# Mutating a nanobody against CcmA

The target is the heme ABC transporter ATP-binding protein CcmA from Abyssibacter, or possibly one domain of it.

Target sequence: MHLDSNAPRLMLQLDDVVLRRGRKPLIGPLSASCSGGTVTHLRGPNGVGKTTLIHALVGLREPDGGTIRWQGEDVFDRPESLRRSLCFIAHDASGSGALTAVESLRFVLALNNEPVEQAADALRQTGLRGRSLMQPVRTLSAGQQRRVALARLVVTKAQLWVLDEPLNALDDASRSLLCQRFADHAAAGGIVVVTSHQPLPIDARCIDLLSA

Starting nanobody, numbered sequentially along the chain: EVQLVESGGGLVQPGGSLRLSCAASGFTSSFYSTAWFRQAPGKEREGVSGIANSTGNTYYADSVKGRFTISSDNAKNTVYLQMNSLRPEDTAVYYCARLDVYVDSSGYVKEYMYWGKGTLVTVSS

All structures and binding effects described here, however plausible, are computed and have not been measured.

## Phe31Arg/Met113Phe

This double mutation is predicted to weaken binding greatly. In the starting design, our first reference, CDR1 Phe31 rests against the target's Leu60 and Arg83. CDR3 Met113 lies on the target's Leu99 and Phe107 and shares a backbone hydrogen bond with Gly95. The mutant cannot be placed reliably. A positive charge beside Arg83 or a rigid ring replacing flexible methionine could each be responsible.

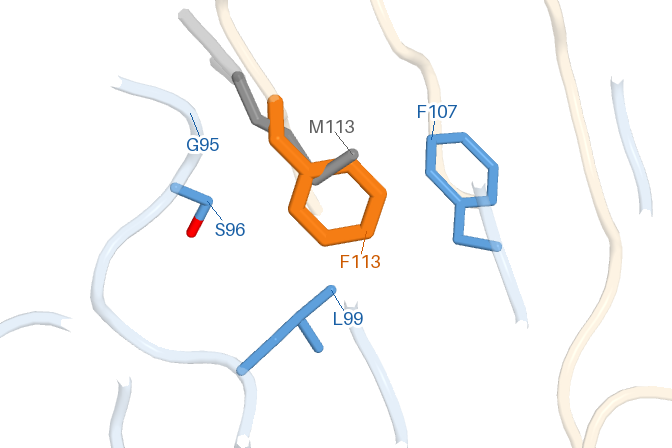
Met113Phe near target Gly95, Ser96, Leu99 and Phe107, with the old side chain gray, the new one orange and the target's residues blue. Each close-up shows one of several predicted models, with close polar atoms joined by dashes; some don't hold up in repeat predictions, and the text doesn't count them.

## Ser33Asn/Asn57Lys

The mutant is predicted to bind far more weakly. In the reference, CDR1 Ser33 only grazes the target's Leu111, while CDR2 Asn57 hydrogen-bonds to that leucine's backbone. No dependable complex emerges after the changes. Lysine may be too long to reproduce the amide's bond, although the two mutations cannot be separated here.

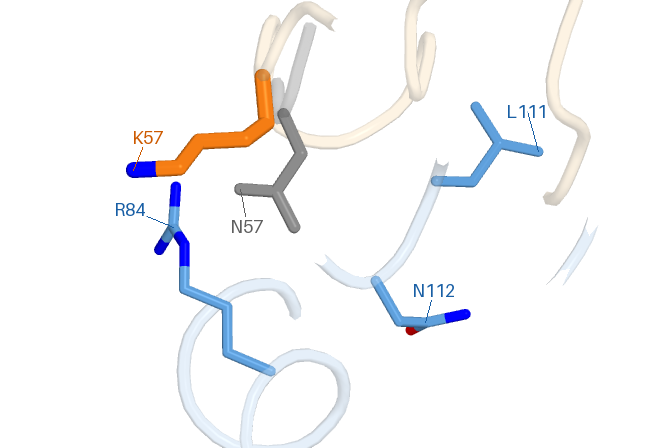
Asn57Lys, overlaid on the earlier design's pose, with target Arg84, Leu111 and Asn112.

## Val101Ile/Tyr112Trp

Together these CDR3 mutations are predicted to weaken binding sharply. Ile101 brushes the target's Leu60 just as valine does, and Trp112 keeps tyrosine's contact with target Gly95 while extending to Ser96. Both side chains grow without finding much new hydrophobic surface, but the contacts do not explain so large a loss.

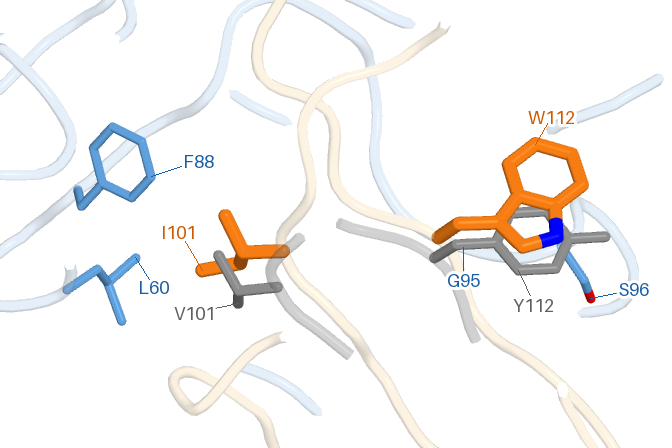
Tyr112Trp and Val101Ile with target Leu60, Phe88, Gly95 and Ser96.

## Tyr108Lys/Val109Tyr

This CDR3 pair is predicted to strengthen binding, and the mutant becomes the reference. Position 108 stays peripheral, exchanging glancing contacts with target Thr51 and His91 for one with Asp92. Val109 sits against the target's His55, Leu60 and Phe88, whereas Tyr109 covers Leu60, Phe88 and Ala90. The binder's Val101 and Val103 now also settle onto Leu60.

Meanwhile, binder Lys110 loses its salt bridge to Asp92, and binder Glu111 its backbone bond to Gly95. Better hydrophobic packing plausibly outweighs those losses, though the gain belongs to the pair.

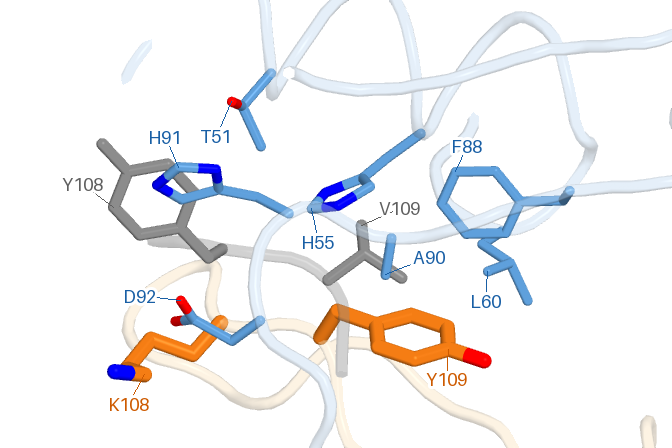
Val109Tyr and Tyr108Lys with target Thr51, His55, Leu60, Phe88, Ala90, His91 and Asp92.

## Ile51Val

Predicted binding is essentially unchanged. This CDR2 residue only skims the target's Leu111 in either form, so the missing methyl group probably contributes little. A backbone hydrogen bond appears between binder Ser30 and target Arg83 without evident benefit, and the reference keeps Ile51.

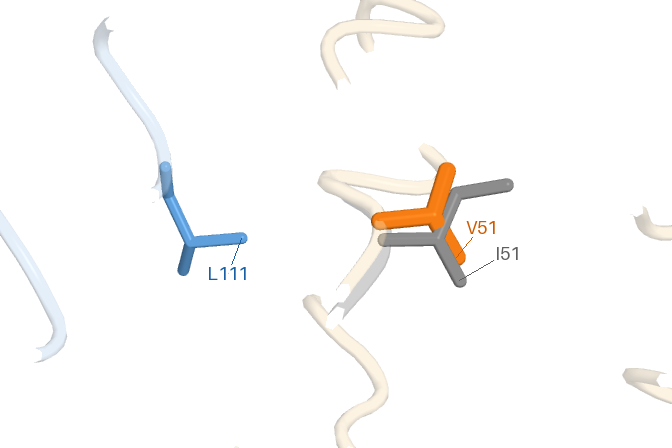
Ile51Val beside target Leu111.

## Tyr109Pro

With proline here, the nanobody is predicted to bind much more weakly. The aromatic ring spanning the target's Leu60, Phe88 and Ala90 is gone, and the binding arrangement becomes uncertain. Proline has little reach and restricts the backbone, so it may both uncover this patch and distort CDR3.

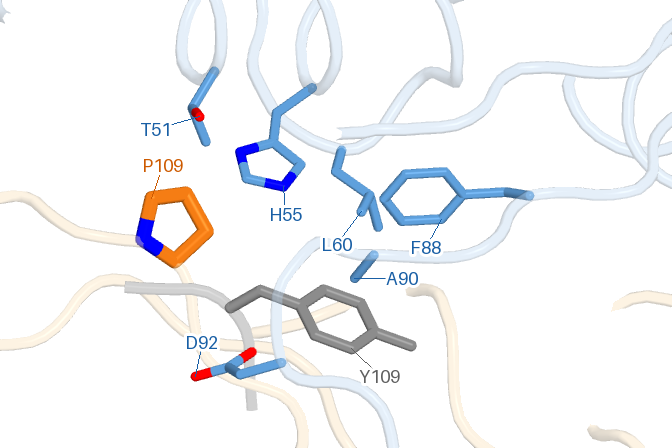
Tyr109Pro with target Thr51, His55, Leu60, Phe88, Ala90 and Asp92.

## Glu111Gln

Swapping this CDR3 acid for its amide is predicted to weaken binding. Glu111 lightly touches the target's Ser94 and Ser96, and glutamine does the same while also brushing Gly95. Since the shapes are so similar, the negative charge may matter, but no contact shows why.

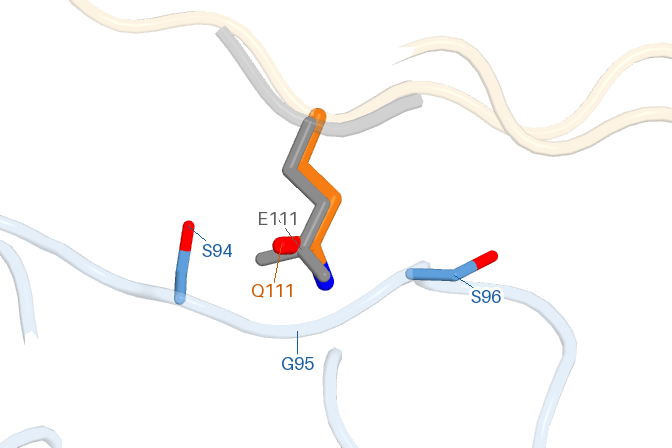
Glu111Gln beside target Ser94, Gly95 and Ser96.

## Tyr109Leu

Leucine is predicted to weaken binding substantially. It keeps the target's Phe88 and Ala90 and picks up His55, but gives up Leu60, as does the binder's Val103. The salt bridge from binder Lys110 to Asp92 returns, and the Ser30 backbone bond to target Arg83 appears, yet they do not compensate. Hydrophobicity alone seems insufficient at 109, where a broad ring may help organize the packing around Leu60.

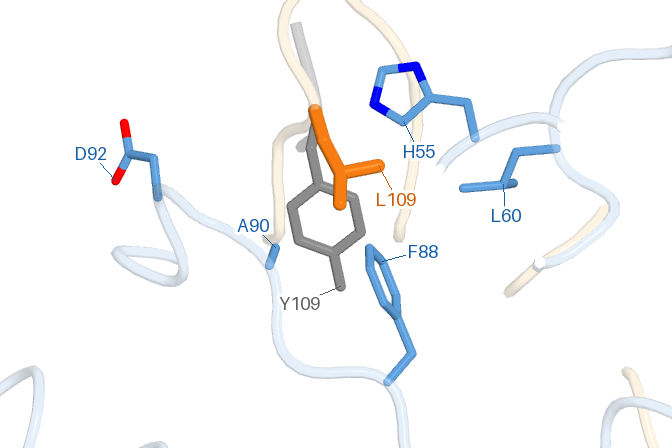
Tyr109Leu with target His55, Leu60, Phe88, Ala90 and Asp92.

## Thr58Tyr/Lys108Arg

This mutant is predicted to bind about as tightly as the reference and is not carried forward. CDR2 Thr58 grazes the target's Ala110 and Asn113, and CDR3 Lys108 grazes Asp92. Neither replacement holds a steady contact, which suggests that these marginal interactions count for little.

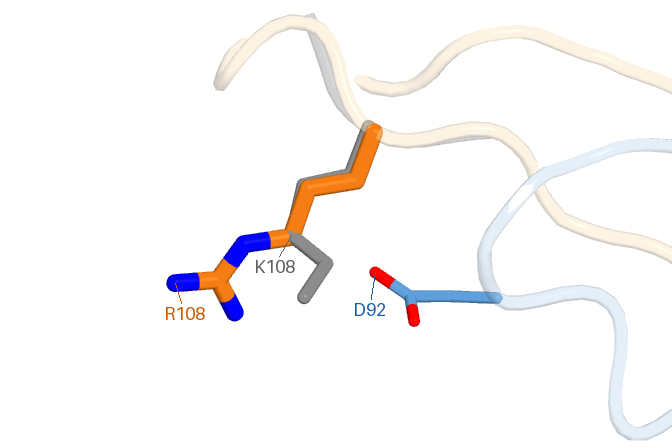
Lys108Arg near target Asp92.

## Ala52Phe

Enlarging this CDR2 residue is predicted to weaken binding severely. Ala52 fits against Leu111 on a target helix, and with phenylalanine there is no convincing docked structure. The likeliest reading is that a space suited to a methyl group cannot take a ring.

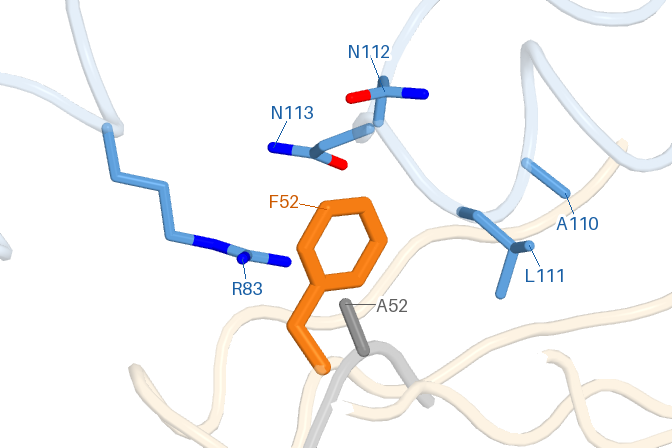
Ala52Phe with target Arg83, Ala110, Leu111, Asn112 and Asn113.

## Tyr59Phe

Removing this CDR2 hydroxyl is predicted to strengthen binding. Tyr59 packs against the target's Ala110, while Phe59 reaches Phe107 and Leu111 as well, and the binder's Ser33 closes onto Leu111. Without a polar tip that needs water or a hydrogen-bond partner, the ring can presumably sit more snugly on this hydrophobic helix face. Phe59 joins Lys108 and Tyr109 in the reference.

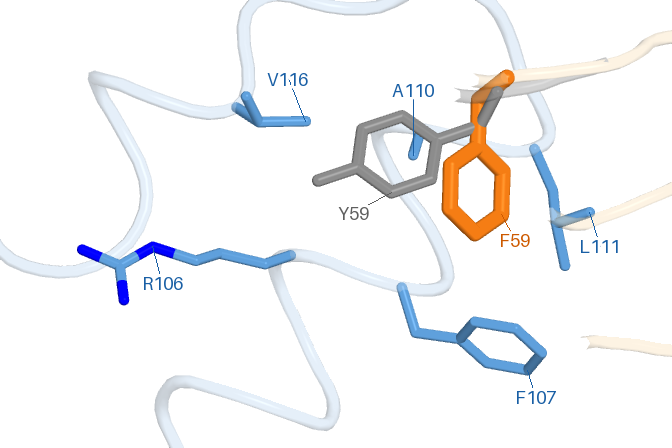
Tyr59Phe with target Arg106, Phe107, Ala110, Leu111 and Val116.

## Ala35Trp/Tyr109Val

The combination is predicted to bind far more weakly. In the reference, CDR1 Ala35 meets the target's Phe107 and Tyr109 covers Leu60, Phe88 and Ala90, but the mutant finds no well-defined position. Valine at 109 is compatible with docking in the starting design, so crowding by tryptophan is a reasonable suspect. Losing the tyrosine may add to the damage.

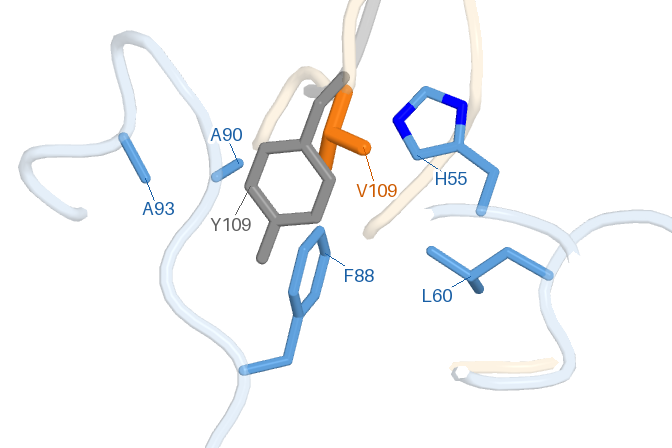
Tyr109Val with target His55, Leu60, Phe88, Ala90 and Ala93.

## Ser33Asp

This mutation leaves predicted binding much as it is, and serine stays. Aspartate lies against the target's Leu111 just as serine does, with no new salt bridge. The position evidently has room for a slightly larger polar group, which hints that Asn57Lys is the more harmful half of Ser33Asn/Asn57Lys, although the backgrounds differ.

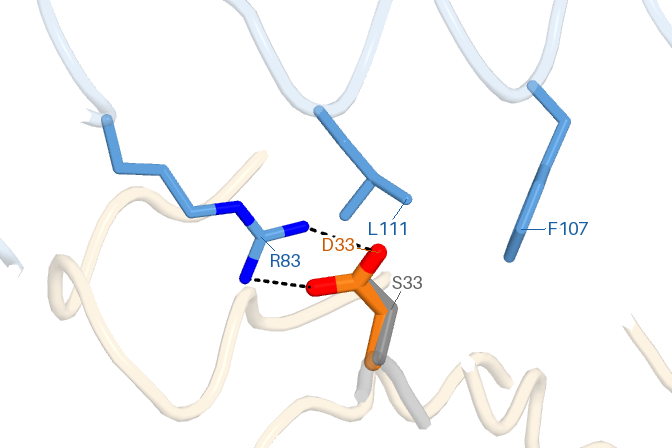
Ser33Asp with target Arg83, Phe107 and Leu111.

## Val103Trp

Tryptophan at this CDR3 position is predicted to weaken binding drastically. Val103 nestles against the target's His55 and Leu60, and the mutant yields no trustworthy complex. With the binder's Val101 and Tyr109 also gathered around Leu60, there is probably no room for an indole.

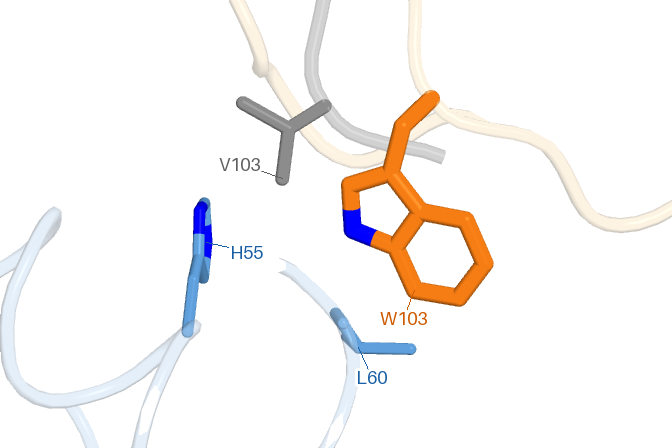
Val103Trp beside target His55 and Leu60.

## Glu111Asn

The asparagine mutant is predicted to bind much more weakly, even though it gains local contacts. Where glutamate only skirts target residues Ser94 to Ser96, Asn111 packs against Ala93 and makes a backbone hydrogen bond with Gly95. Binder Tyr109 reaches His55, and Lys110 again forms its salt bridge with Asp92.

Across the interface, however, binder Thr55 loses its backbone bond to Arg84, and Phe59 comes off Phe107 and Leu111. A shift that favors CDR3 at the expense of CDR2 could explain the loss. Both amides tried at 111 also remove the negative charge, which may contribute.

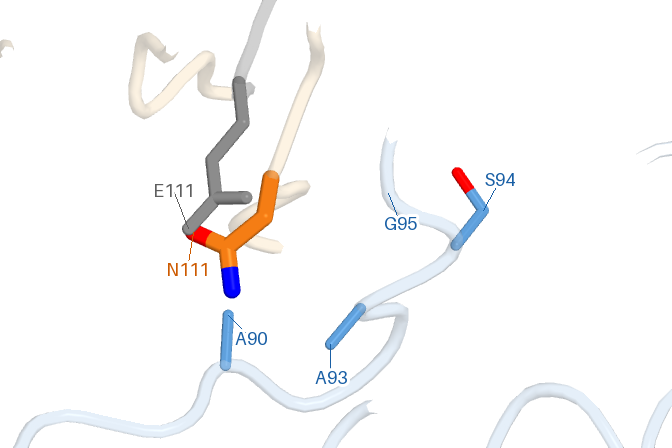
Glu111Asn with target Ala90, Ala93, Ser94 and Gly95.

## Gly107Lys

This CDR3 mutation is predicted to weaken binding markedly. Glycine makes only slight contact with the target's His55, whereas lysine brings a positive charge close to the target's Arg61. Repulsion is the natural inference, and the loop may also need glycine's backbone freedom.

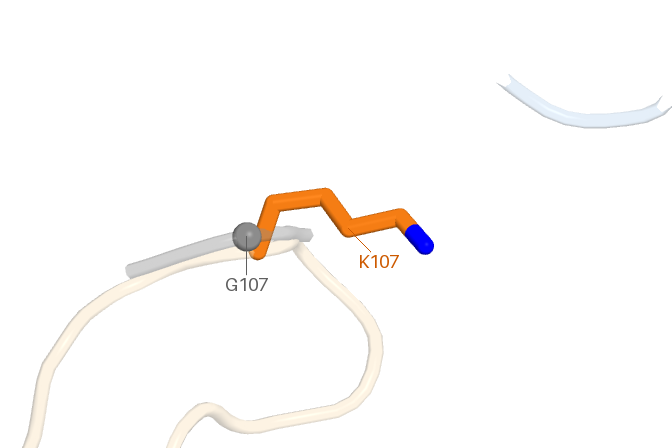
Gly107Lys, with no target residue close enough to be drawn.

## Thr58Ile

Isoleucine is predicted to strengthen binding, and this mutant becomes the reference. Thr58 has no persistent target contact in the preceding reference, and Ile58 merely brushes the target's Asn113, too little to explain the gain. Isoleucine keeps threonine's β-branching, which tyrosine lacks, and might help position the neighboring Asn57 and Phe59, but that is conjecture.

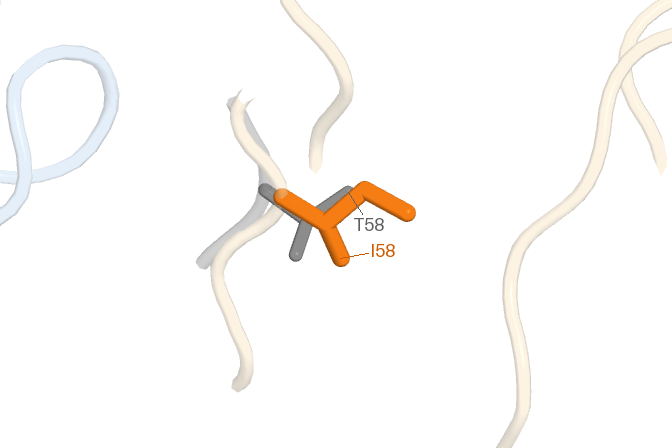
Thr58Ile, with no target residue near enough to be shown.

## The resulting design

The best design carries Thr58Ile/Tyr59Phe/Tyr108Lys/Val109Tyr. It is predicted to bind far more tightly than the starting nanobody, with a confidently modelled interface.

Final sequence: EVQLVESGGGLVQPGGSLRLSCAASGFTSSFYSTAWFRQAPGKEREGVSGIANSTGNIFYADSVKGRFTISSDNAKNTVYLQMNSLRPEDTAVYYCARLDVYVDSSGKYKEYMYWGKGTLVTVSS

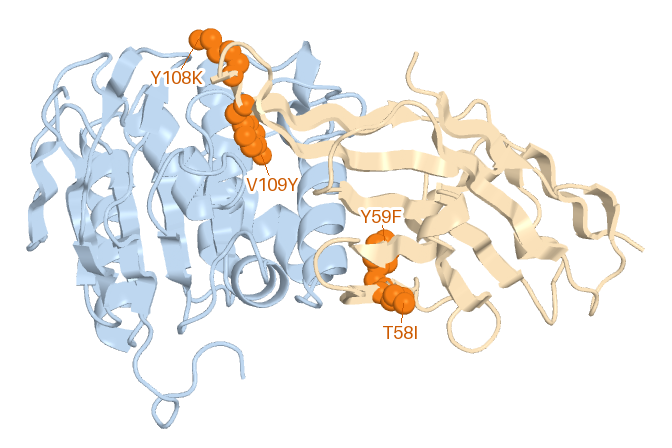
The whole final complex, with the target pale blue, the binder pale orange and the side chains that differ from the start as orange spheres.

## What CcmA wants from a binder

The predictions favor close packing on two hydrophobic patches. One comprises the target's Phe107, Ala110 and Leu111, along with Leu99 in a loop. It suits a plain aromatic ring at binder position 59 and small residues at 52 and probably 35. The binder's own Leu99 and Met113, with framework residues Phe37 and Trp115, complete the cover.

The other patch centers on the target's Leu60, Phe88 and Ala90. Here tyrosine is favored at binder position 109, supported by compact valines at 101 and 103 and by Phe31.

Polar contacts surround this packing, though most are not tested singly. Binder Asn57 bonds to the Leu111 backbone, Thr55 to Arg84, and Arg45 to Ala98 and Glu103, while CDR3 residues 110 to 113 follow the target's Ser94 to Ser96. The predictions also prefer glutamate at binder position 111 and isoleucine at 58, for reasons the contacts leave unclear.

They disfavor bulky rings at binder positions 52 and 103, proline or leucine at 109, and lysine at 107 near the target's Arg61. Nor do they reward trading hydrophobic packing for the salt bridge to Asp92: both mutants that regain it lose packing elsewhere and are predicted to bind much more weakly.